Minibinder design against a pentatricopeptide repeat-containing protein

The target is a pentatricopeptide repeat-containing protein from Cardamine amara subsp. amara.

Target sequence: MRESGLEPDSATFVSVLSAFAQTGAISLGSWVHQYIVCEGIDLNVKLGTALINLYSRCGDVGKAREVFDKMKETNVAAWTAMISAYGTHGYGKEASITF

Starting binder sequence: PSKELLKLIVKVLIAIQMRKAGNSKISKEELAKEAKKEIEDAFKKSGGKISKEEKKEAFEVVEEVVYAN

Predicted complex (target, then binder):
């Protein structure tokens, strides 16, 4: 059952974080992330993946990994986001294929 | 930051992003002006729960979200 009230819902957070990820606006996304933590909002798979994409796009792969580690459930999208983060931003050790 | 500042900033960020997604005709200057007015109004209604420094910080966030790409 959805909450009736003035608070943003999870889908709104995902939408806003996705927009900030597209522009690389890590500081703006960090405000939203701080709010999520402060209000105790759970990181479901969609919200966690949005945060991973945000931090990956902004070059903060370490924060993306912190988010990933805090997610209790992950899916292909979350794993794909982390793999892309390591490959895109020069963390090639984690993305390298060892033969 | 205080809970009141976090709530205000997130509300303003959401509003700005919705305006940008839904209507590309508003100028950046007008969008910033609207957002700063909302912050000023919230500051006055807060009864001191939002400090002057926190208001200034919120203004800086508006500048970033409106003008930075």
């Amino acid at each position: 059952m959805r909450e009736s009230g003035l608070e943003p819902d999870s889908a709104t957070f995902v939408s806003v974080l996705s927009a900030f990820a597209q522009t690389g606006a890590i500081s703006l996304g960090s405000w939203v992330h701080q709010y999520i933590v402060c209000e105790g909002i759970d990181l479901n798979v969609k919200l966690g993946t949005a945060l991973i994409n945000l931090y990956s796009r902004c070059g903060d792969v370490g924060k993306a990994r912190e988010v990933f580690d805090k997610m209790k459930e992950t899916n292909v999208a979350a794993w794909t986001a982390m793999i892309s983060a390591y490959g895109t931003h020069g963390y090639g050790k984690e993305a390298s294929i060892t033969f | 930051p205080s809970k009141e500042l976090l709530k205000l900033i997130v509300k303003v960020l959401i509003a700005i992003q919705m305006r940008k997604a839904g209507n590309s005709k508003i100028s950046k200057e007008e969008l910033a002006k609207e957002a700063k007015k909302e912050i000023e109004d919230a500051f006055k209604k807060s009864g001191g729960k939002i400090s002057k420094e926190e208001k200034k910080e919120a203004f800086e966030v508006v500048e970033e979200v409106v003008y930075a790409n």

All structures and binding effects described here are computed, and only experiments could confirm them.

1. The first variant carries the binder mutations I14->V and V61->T, and the calculation strongly disfavors it against the starting design. Originally, I14 in binder helix 1 rests against target P8 and T12, while V61 in binder helix 3 meets target W31. The variant has no reliable bound model. Valine shortens one nonpolar contact and threonine brings a hydroxyl to the other, so either could be responsible. The starting design remains the running best.

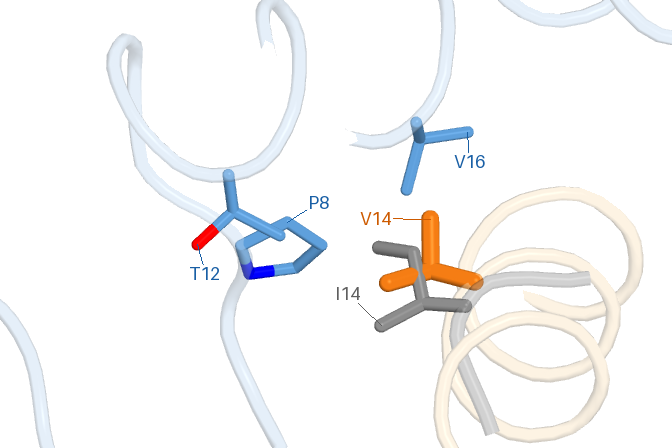
Binder mutation I14->V beside target P8, T12 and V16, with the old side chain in gray, the new one in orange and target residues in blue. Throughout, dashed lines are the polar contacts of just the one model drawn; the text follows the consensus of the predictions, so the two can differ.

2. Together, K3->F, L6->F and Q17->T are predicted to be highly damaging. All three lie in binder helix 1, where K3 touches target C38, L6 fits against target W31, Q34 and C38, and Q17 reaches target V16 and F20. The variant cannot be placed on the target with confidence. Two rigid rings may crowd the area around target C38, or threonine may be too short to replace glutamine.

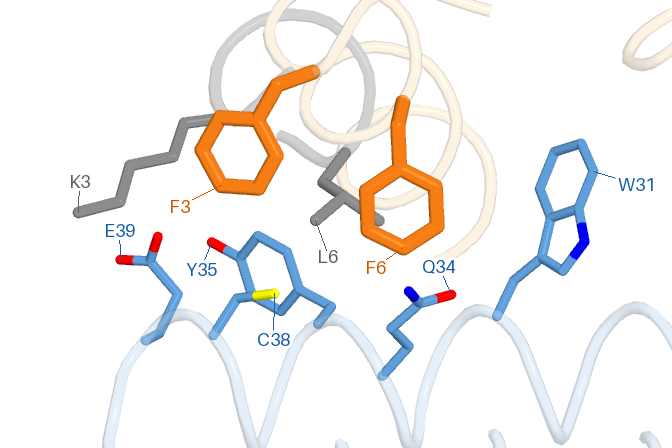
Binder mutations L6->F and K3->F with target W31, Q34, Y35, C38 and E39.

3. The pair S24->P and K56->N is heavily disfavored, leaving no dependable model of the complex. Binder S24 is in a loop and K56 is in helix 3, and neither holds a consistent contact with the target in the running best. The contacts therefore do not explain the result, although an effect on the binder's own fold is possible.

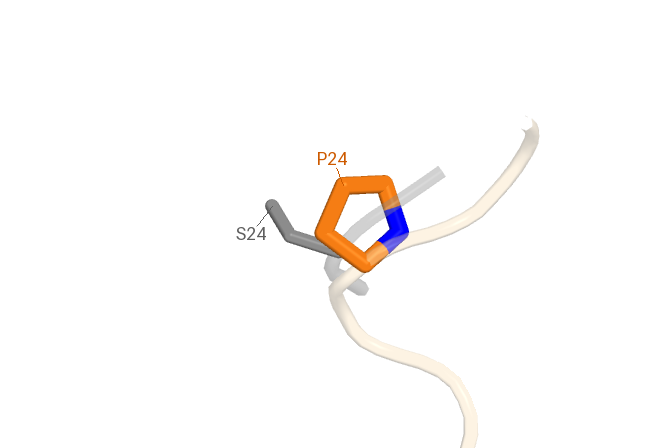
Binder mutation S24->P, with no target residue near enough to draw.

4. Combining V10->W, E57->F and E64->Y is predicted to be severely damaging. In the running best, V10 in binder helix 1 lies against target Y35. From binder helix 3, E57 leans on target W31, while E64 touches target L28 and hydrogen-bonds to target S27. No convincing bound arrangement emerges for the variant. Three bulky aromatics may not fit between these helices, and the hydrogen bond may also be lost.

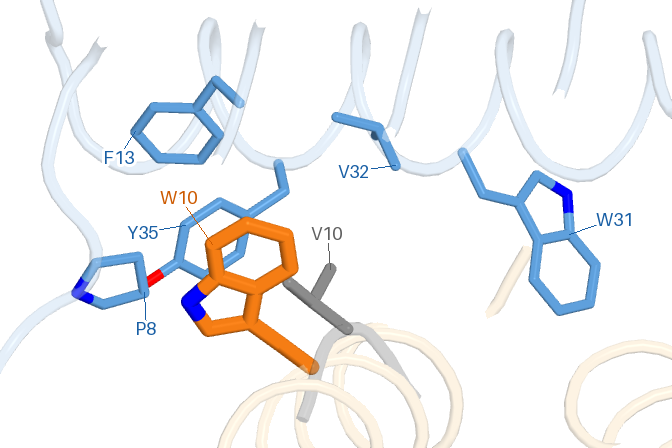
Binder mutation V10->W with target P8, F13, W31, V32 and Y35.

5. On its own, S24->P is disfavored by the calculation, though less severely than in variant 3. Neither serine nor proline makes a lasting target contact from this binder loop. Proline restricts the backbone and removes an amide hydrogen, which could disturb how the loop positions the helices. The larger loss in variant 3 suggests that K56->N adds a cost, alone or in combination with the proline.

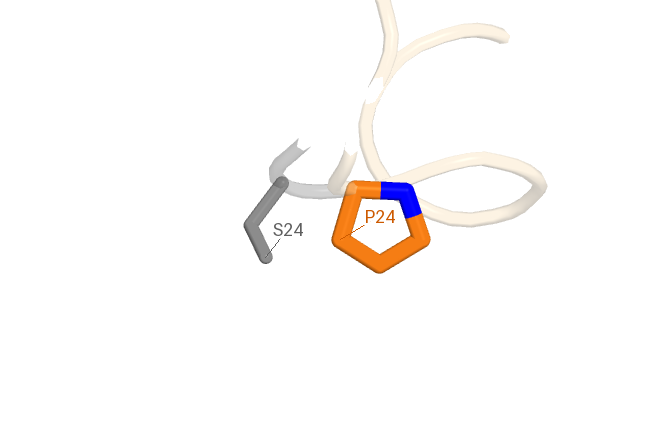
Binder mutation S24->P, with no target residue within drawing range.

6. The calculation strongly disfavors the variant carrying I14->Y, M18->F and E64->Y. Beforehand, binder I14 contacts target P8 and T12, its helix 1 neighbor M18 only grazes target T12, and binder E64 engages target S27 and L28. The new contacts are unknown because the variant's placement is uncertain. Excess aromatic bulk is again plausible, but E64->Y is shared with variant 4 and could contribute to both losses.

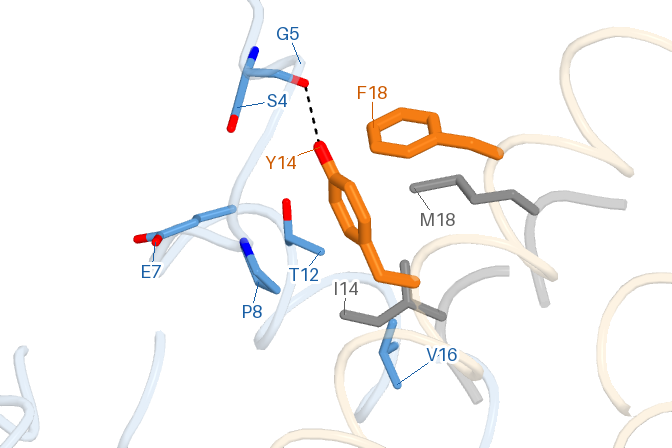
Binder mutations I14->Y and M18->F with target S4, G5, E7, P8, T12 and V16.

7. The single mutation K7->R is predicted to be advantageous. Lysine at this position in binder helix 1 lies along target Y35. Arginine keeps that contact and adds a salt bridge to target E39, probably because its longer side chain and broad charged group reach the carboxylate more easily. The gain comes even though binder Q17 loses its contact with target V16. This variant becomes the running best.

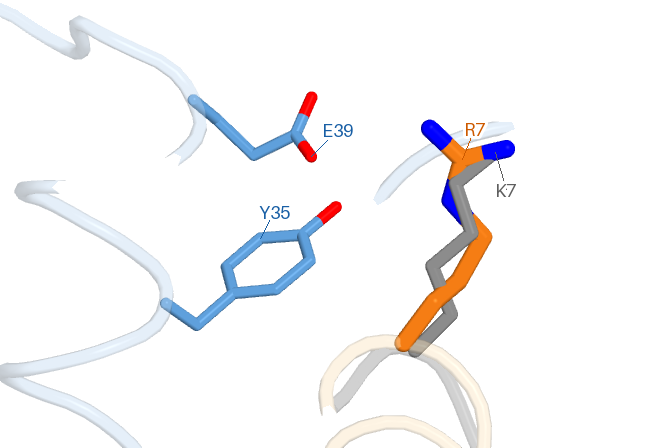
Binder mutation K7->R with target Y35 and E39.

8. Adding Q17->M and M18->A to the new running best is predicted to be very damaging. Before the change, binder Q17 touches target F20 and binder M18 brushes target T12. Afterward, there is no trustworthy model of the complex. Alanine removes most of the side chain at binder position 18, which might matter more than its faint contact suggests, but this variant cannot separate the two mutations.

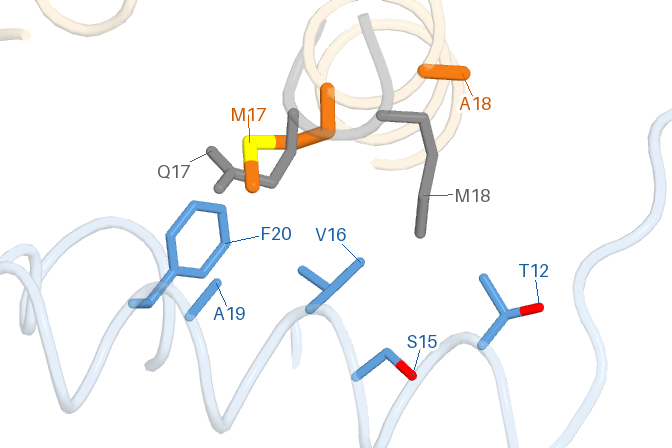
Binder mutations Q17->M and M18->A with target T12, S15, V16, A19 and F20.

9. E57->N alone is sharply disfavored. The glutamate in binder helix 3 rests against target W31, whereas the asparagine variant finds no well-defined position on the target. Asparagine is shorter, uncharged and less suited to a helix, so it may both withdraw support from the tryptophan and loosen the binder's own structure.

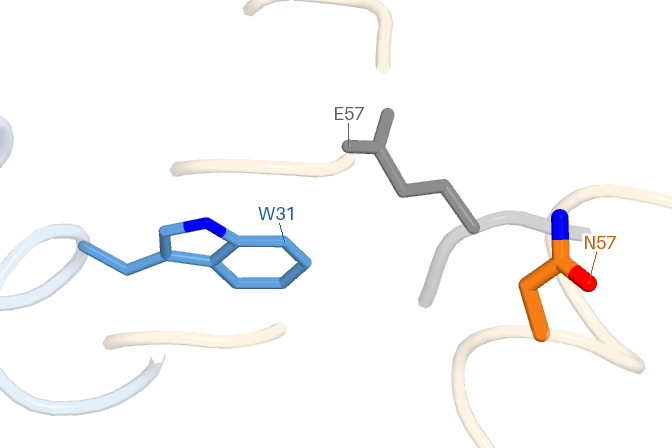
Binder mutation E57->N with target W31.

10. With L6->P, Q17->M and E60->R, the predicted damage is large and the bound geometry becomes uncertain. In the running best, binder L6 nestles among target W31, Q34, Y35 and C38, binder Q17 meets target F20, and E60 in binder helix 3 has no regular target partner. Proline is the likeliest cause on chemical grounds, since it removes a well-packed leucine and breaks helical hydrogen bonding, but it is not tested alone.

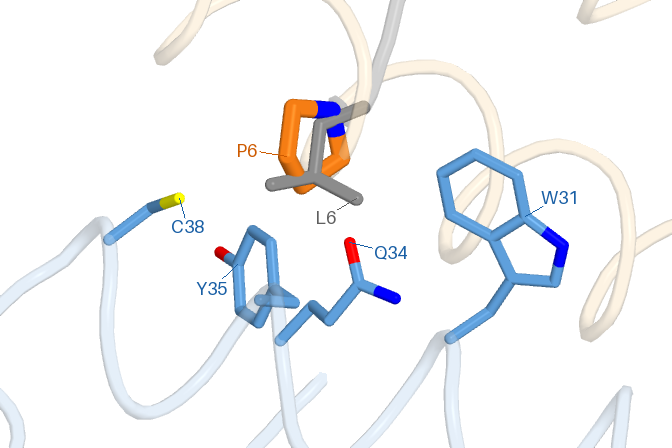
Binder mutation L6->P with target W31, Q34, Y35 and C38.

11. The set P1->L, L6->M and I9->L is strongly disfavored by the calculation. P1 at the binder's N-terminus and L6 and I9 in helix 1 all touch target W31, and binder L6 also reaches target Q34, Y35 and C38. The variant yields no reliable complex even though every replacement is nonpolar. This suggests that side-chain shape matters around the tryptophan, beyond hydrophobicity alone.

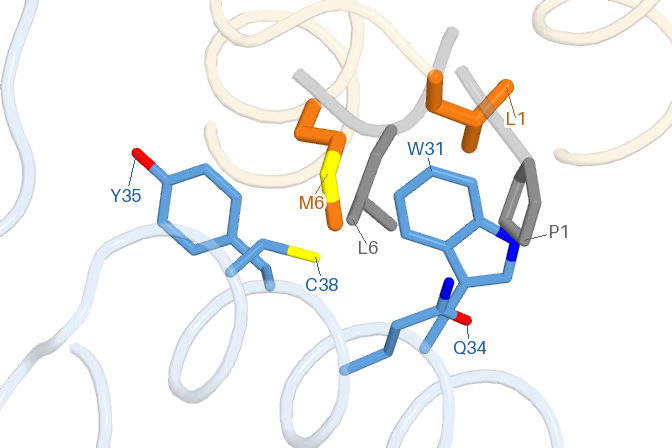
Binder mutations L6->M and P1->L with target W31, Q34, Y35 and C38.

12. The combination of I9->V, Q17->M and V65->M is favored and becomes the running best. Binder V9 retains the contact with target W31, and M65 in binder helix 3 meets target F20 and L28 just as valine does. Binder M17 keeps target F20 and regains target V16, while binder V10 picks up target V32. A flexible, nonpolar methionine plausibly suits the target's V16 and F20 patch better than a polar amide. However, Q17->M also appears in the disfavored variants 8 and 10, so the accompanying mutations matter and the credit belongs to the set.

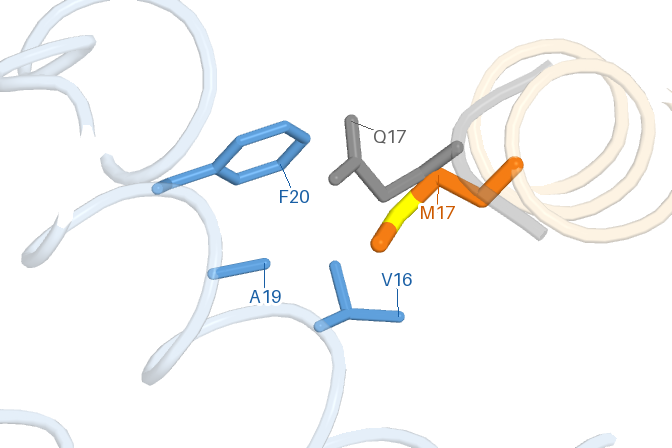
Binder mutation Q17->M with target V16, A19 and F20.

13. Introducing R7->A and V9->K is predicted to do severe damage. In the current running best, binder R7 lies against target Y35 and binder V9 against target W31. The variant's contacts cannot be modelled with confidence. Alanine probably lacks the reach to cover the tyrosine, and lysine puts a charge at a position otherwise filled by a nonpolar side chain.

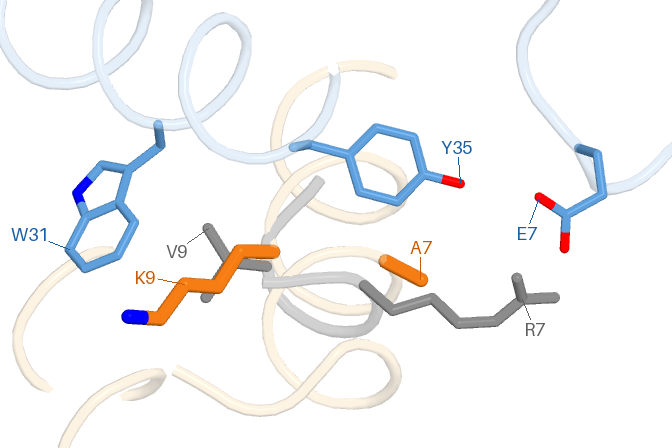
Binder mutations R7->A and V9->K with target E7, W31 and Y35.

14. K3->R, M65->A and A68->L are together predicted to be advantageous, and all three are carried forward. By now binder K3 both touches target C38 and forms a salt bridge with target E39. Arginine preserves these interactions and adds a hydrogen bond to the backbone of target C38. Binder position 65 gives up target F20 and only skims target L28, while binder position 68, in the terminal loop, has no persistent contact before or after. Binder V10, L13 and M17 also lose target V32, F20 and V16, respectively. The new hydrogen bond may help, but with so much packing lost, the contacts explain the gain only partly.

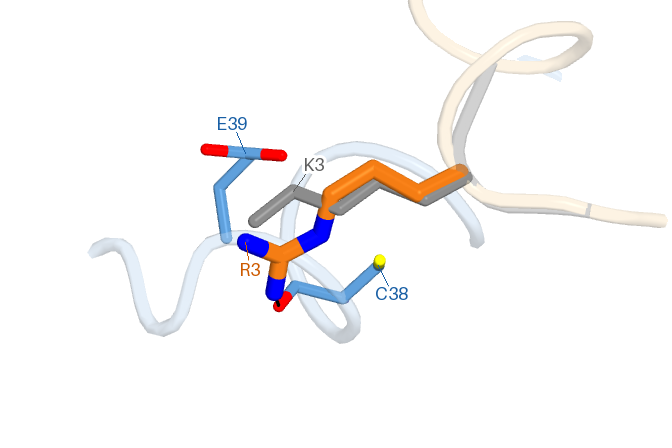
Binder mutation K3->R with target C38 and E39.

15. The variant with L5->Q and A35->H is favored by the calculation and takes over as the running best. Glutamine in binder helix 1 rests on target W31 just as leucine does, and position 35 in binder helix 2 makes no stable target contact with either side chain. The new contacts appear elsewhere: binder L13 and L68 meet target F20, and binder I14 reaches target F13. A small change in how the binder sits could account for this, though neither mutation can be singled out.

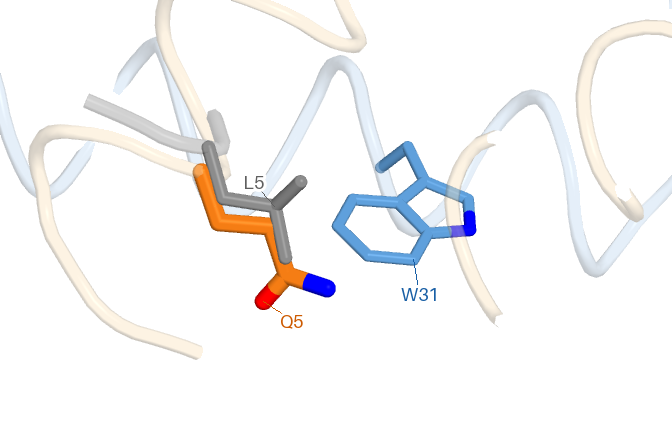
Binder mutation L5->Q with target W31.

16. K55->M is predicted to be highly damaging. This lysine in binder helix 3 has no sustained contact with the target, yet the methionine variant lacks a credible bound model. The interface offers no direct explanation. Losing the charge may alter interactions within the binder.

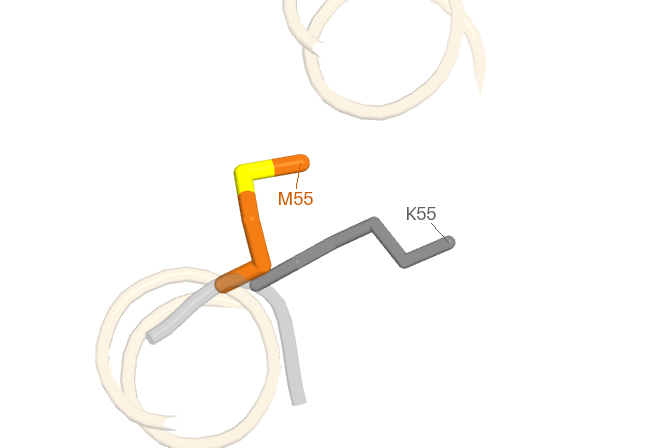
Binder mutation K55->M, with the variant overlaid on the earlier design's pose and no target residue close enough to draw.

17. M18->Q is strongly disfavored, so the running best is unchanged. Methionine in binder helix 1 makes only marginal contact with target T12, and glutamine holds no consistent contact at all. Binder I14, one helical turn away, also loses target F13. Methionine may help seat that isoleucine, an idea compatible with the losses in variants 6 and 8, although the contact changes are small for so large an effect.

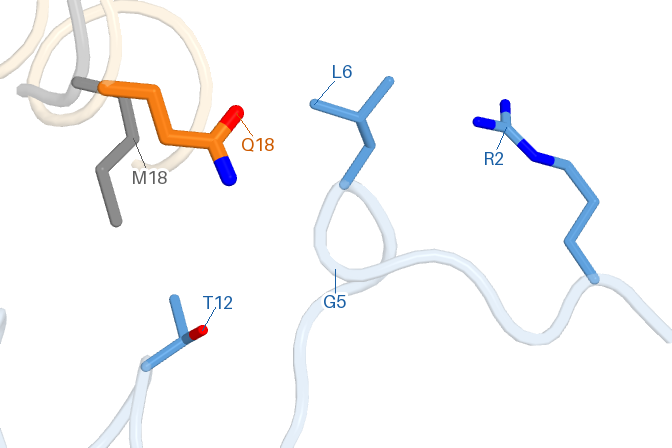
Binder mutation M18->Q with target R2, G5, L6 and T12.

The best design overall is variant 15, which carries K3->R, L5->Q, K7->R, I9->V, Q17->M, A35->H, V65->A and A68->L relative to the start. The calculation strongly favors it over the starting design and models its interface with confidence.

Final binder sequence: PSREQLRLVVKVLIAIMMRKAGNSKISKEELAKEHKKEIEDAFKKSGGKISKEEKKEAFEVVEEAVYLN

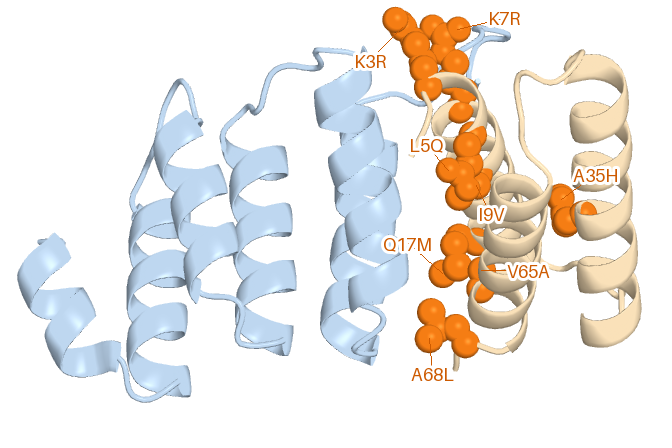
The whole final complex, with the target in pale blue, the binder in pale orange and side chains that differ from the start as orange spheres.

The predictions favor a binder that lays a mostly aliphatic face of helix 1 across the target's aromatic residues. Binder P1, Q5, L6, V9 and V61 surround target W31, while binder L6 and V10 cover target Y35. Leucine at binder position 6 and compact nonpolar side chains at 9, 10 and 61 suit this region, and position 5 accepts glutamine. Farther along, the models favor longer nonpolar side chains: binder L13, M17 and L68 around target F20, and binder I14 against target P8, T12 and F13, with binder M18 retained beside it. Binder E64 adds contact with target L28. At the charged edge, arginines at binder positions 3 and 7 both pair with target E39.

The predictions argue against adding several bulky aromatics at once, placing proline at binder position 24, or making the mutations M18->Q, K55->M and E57->N. Proline at binder position 6 and lysine at 9 also look unsuitable, though each is tested only alongside other mutations. Residues with little or no target contact need care too, since changing one can be enough to undo the modelled complex.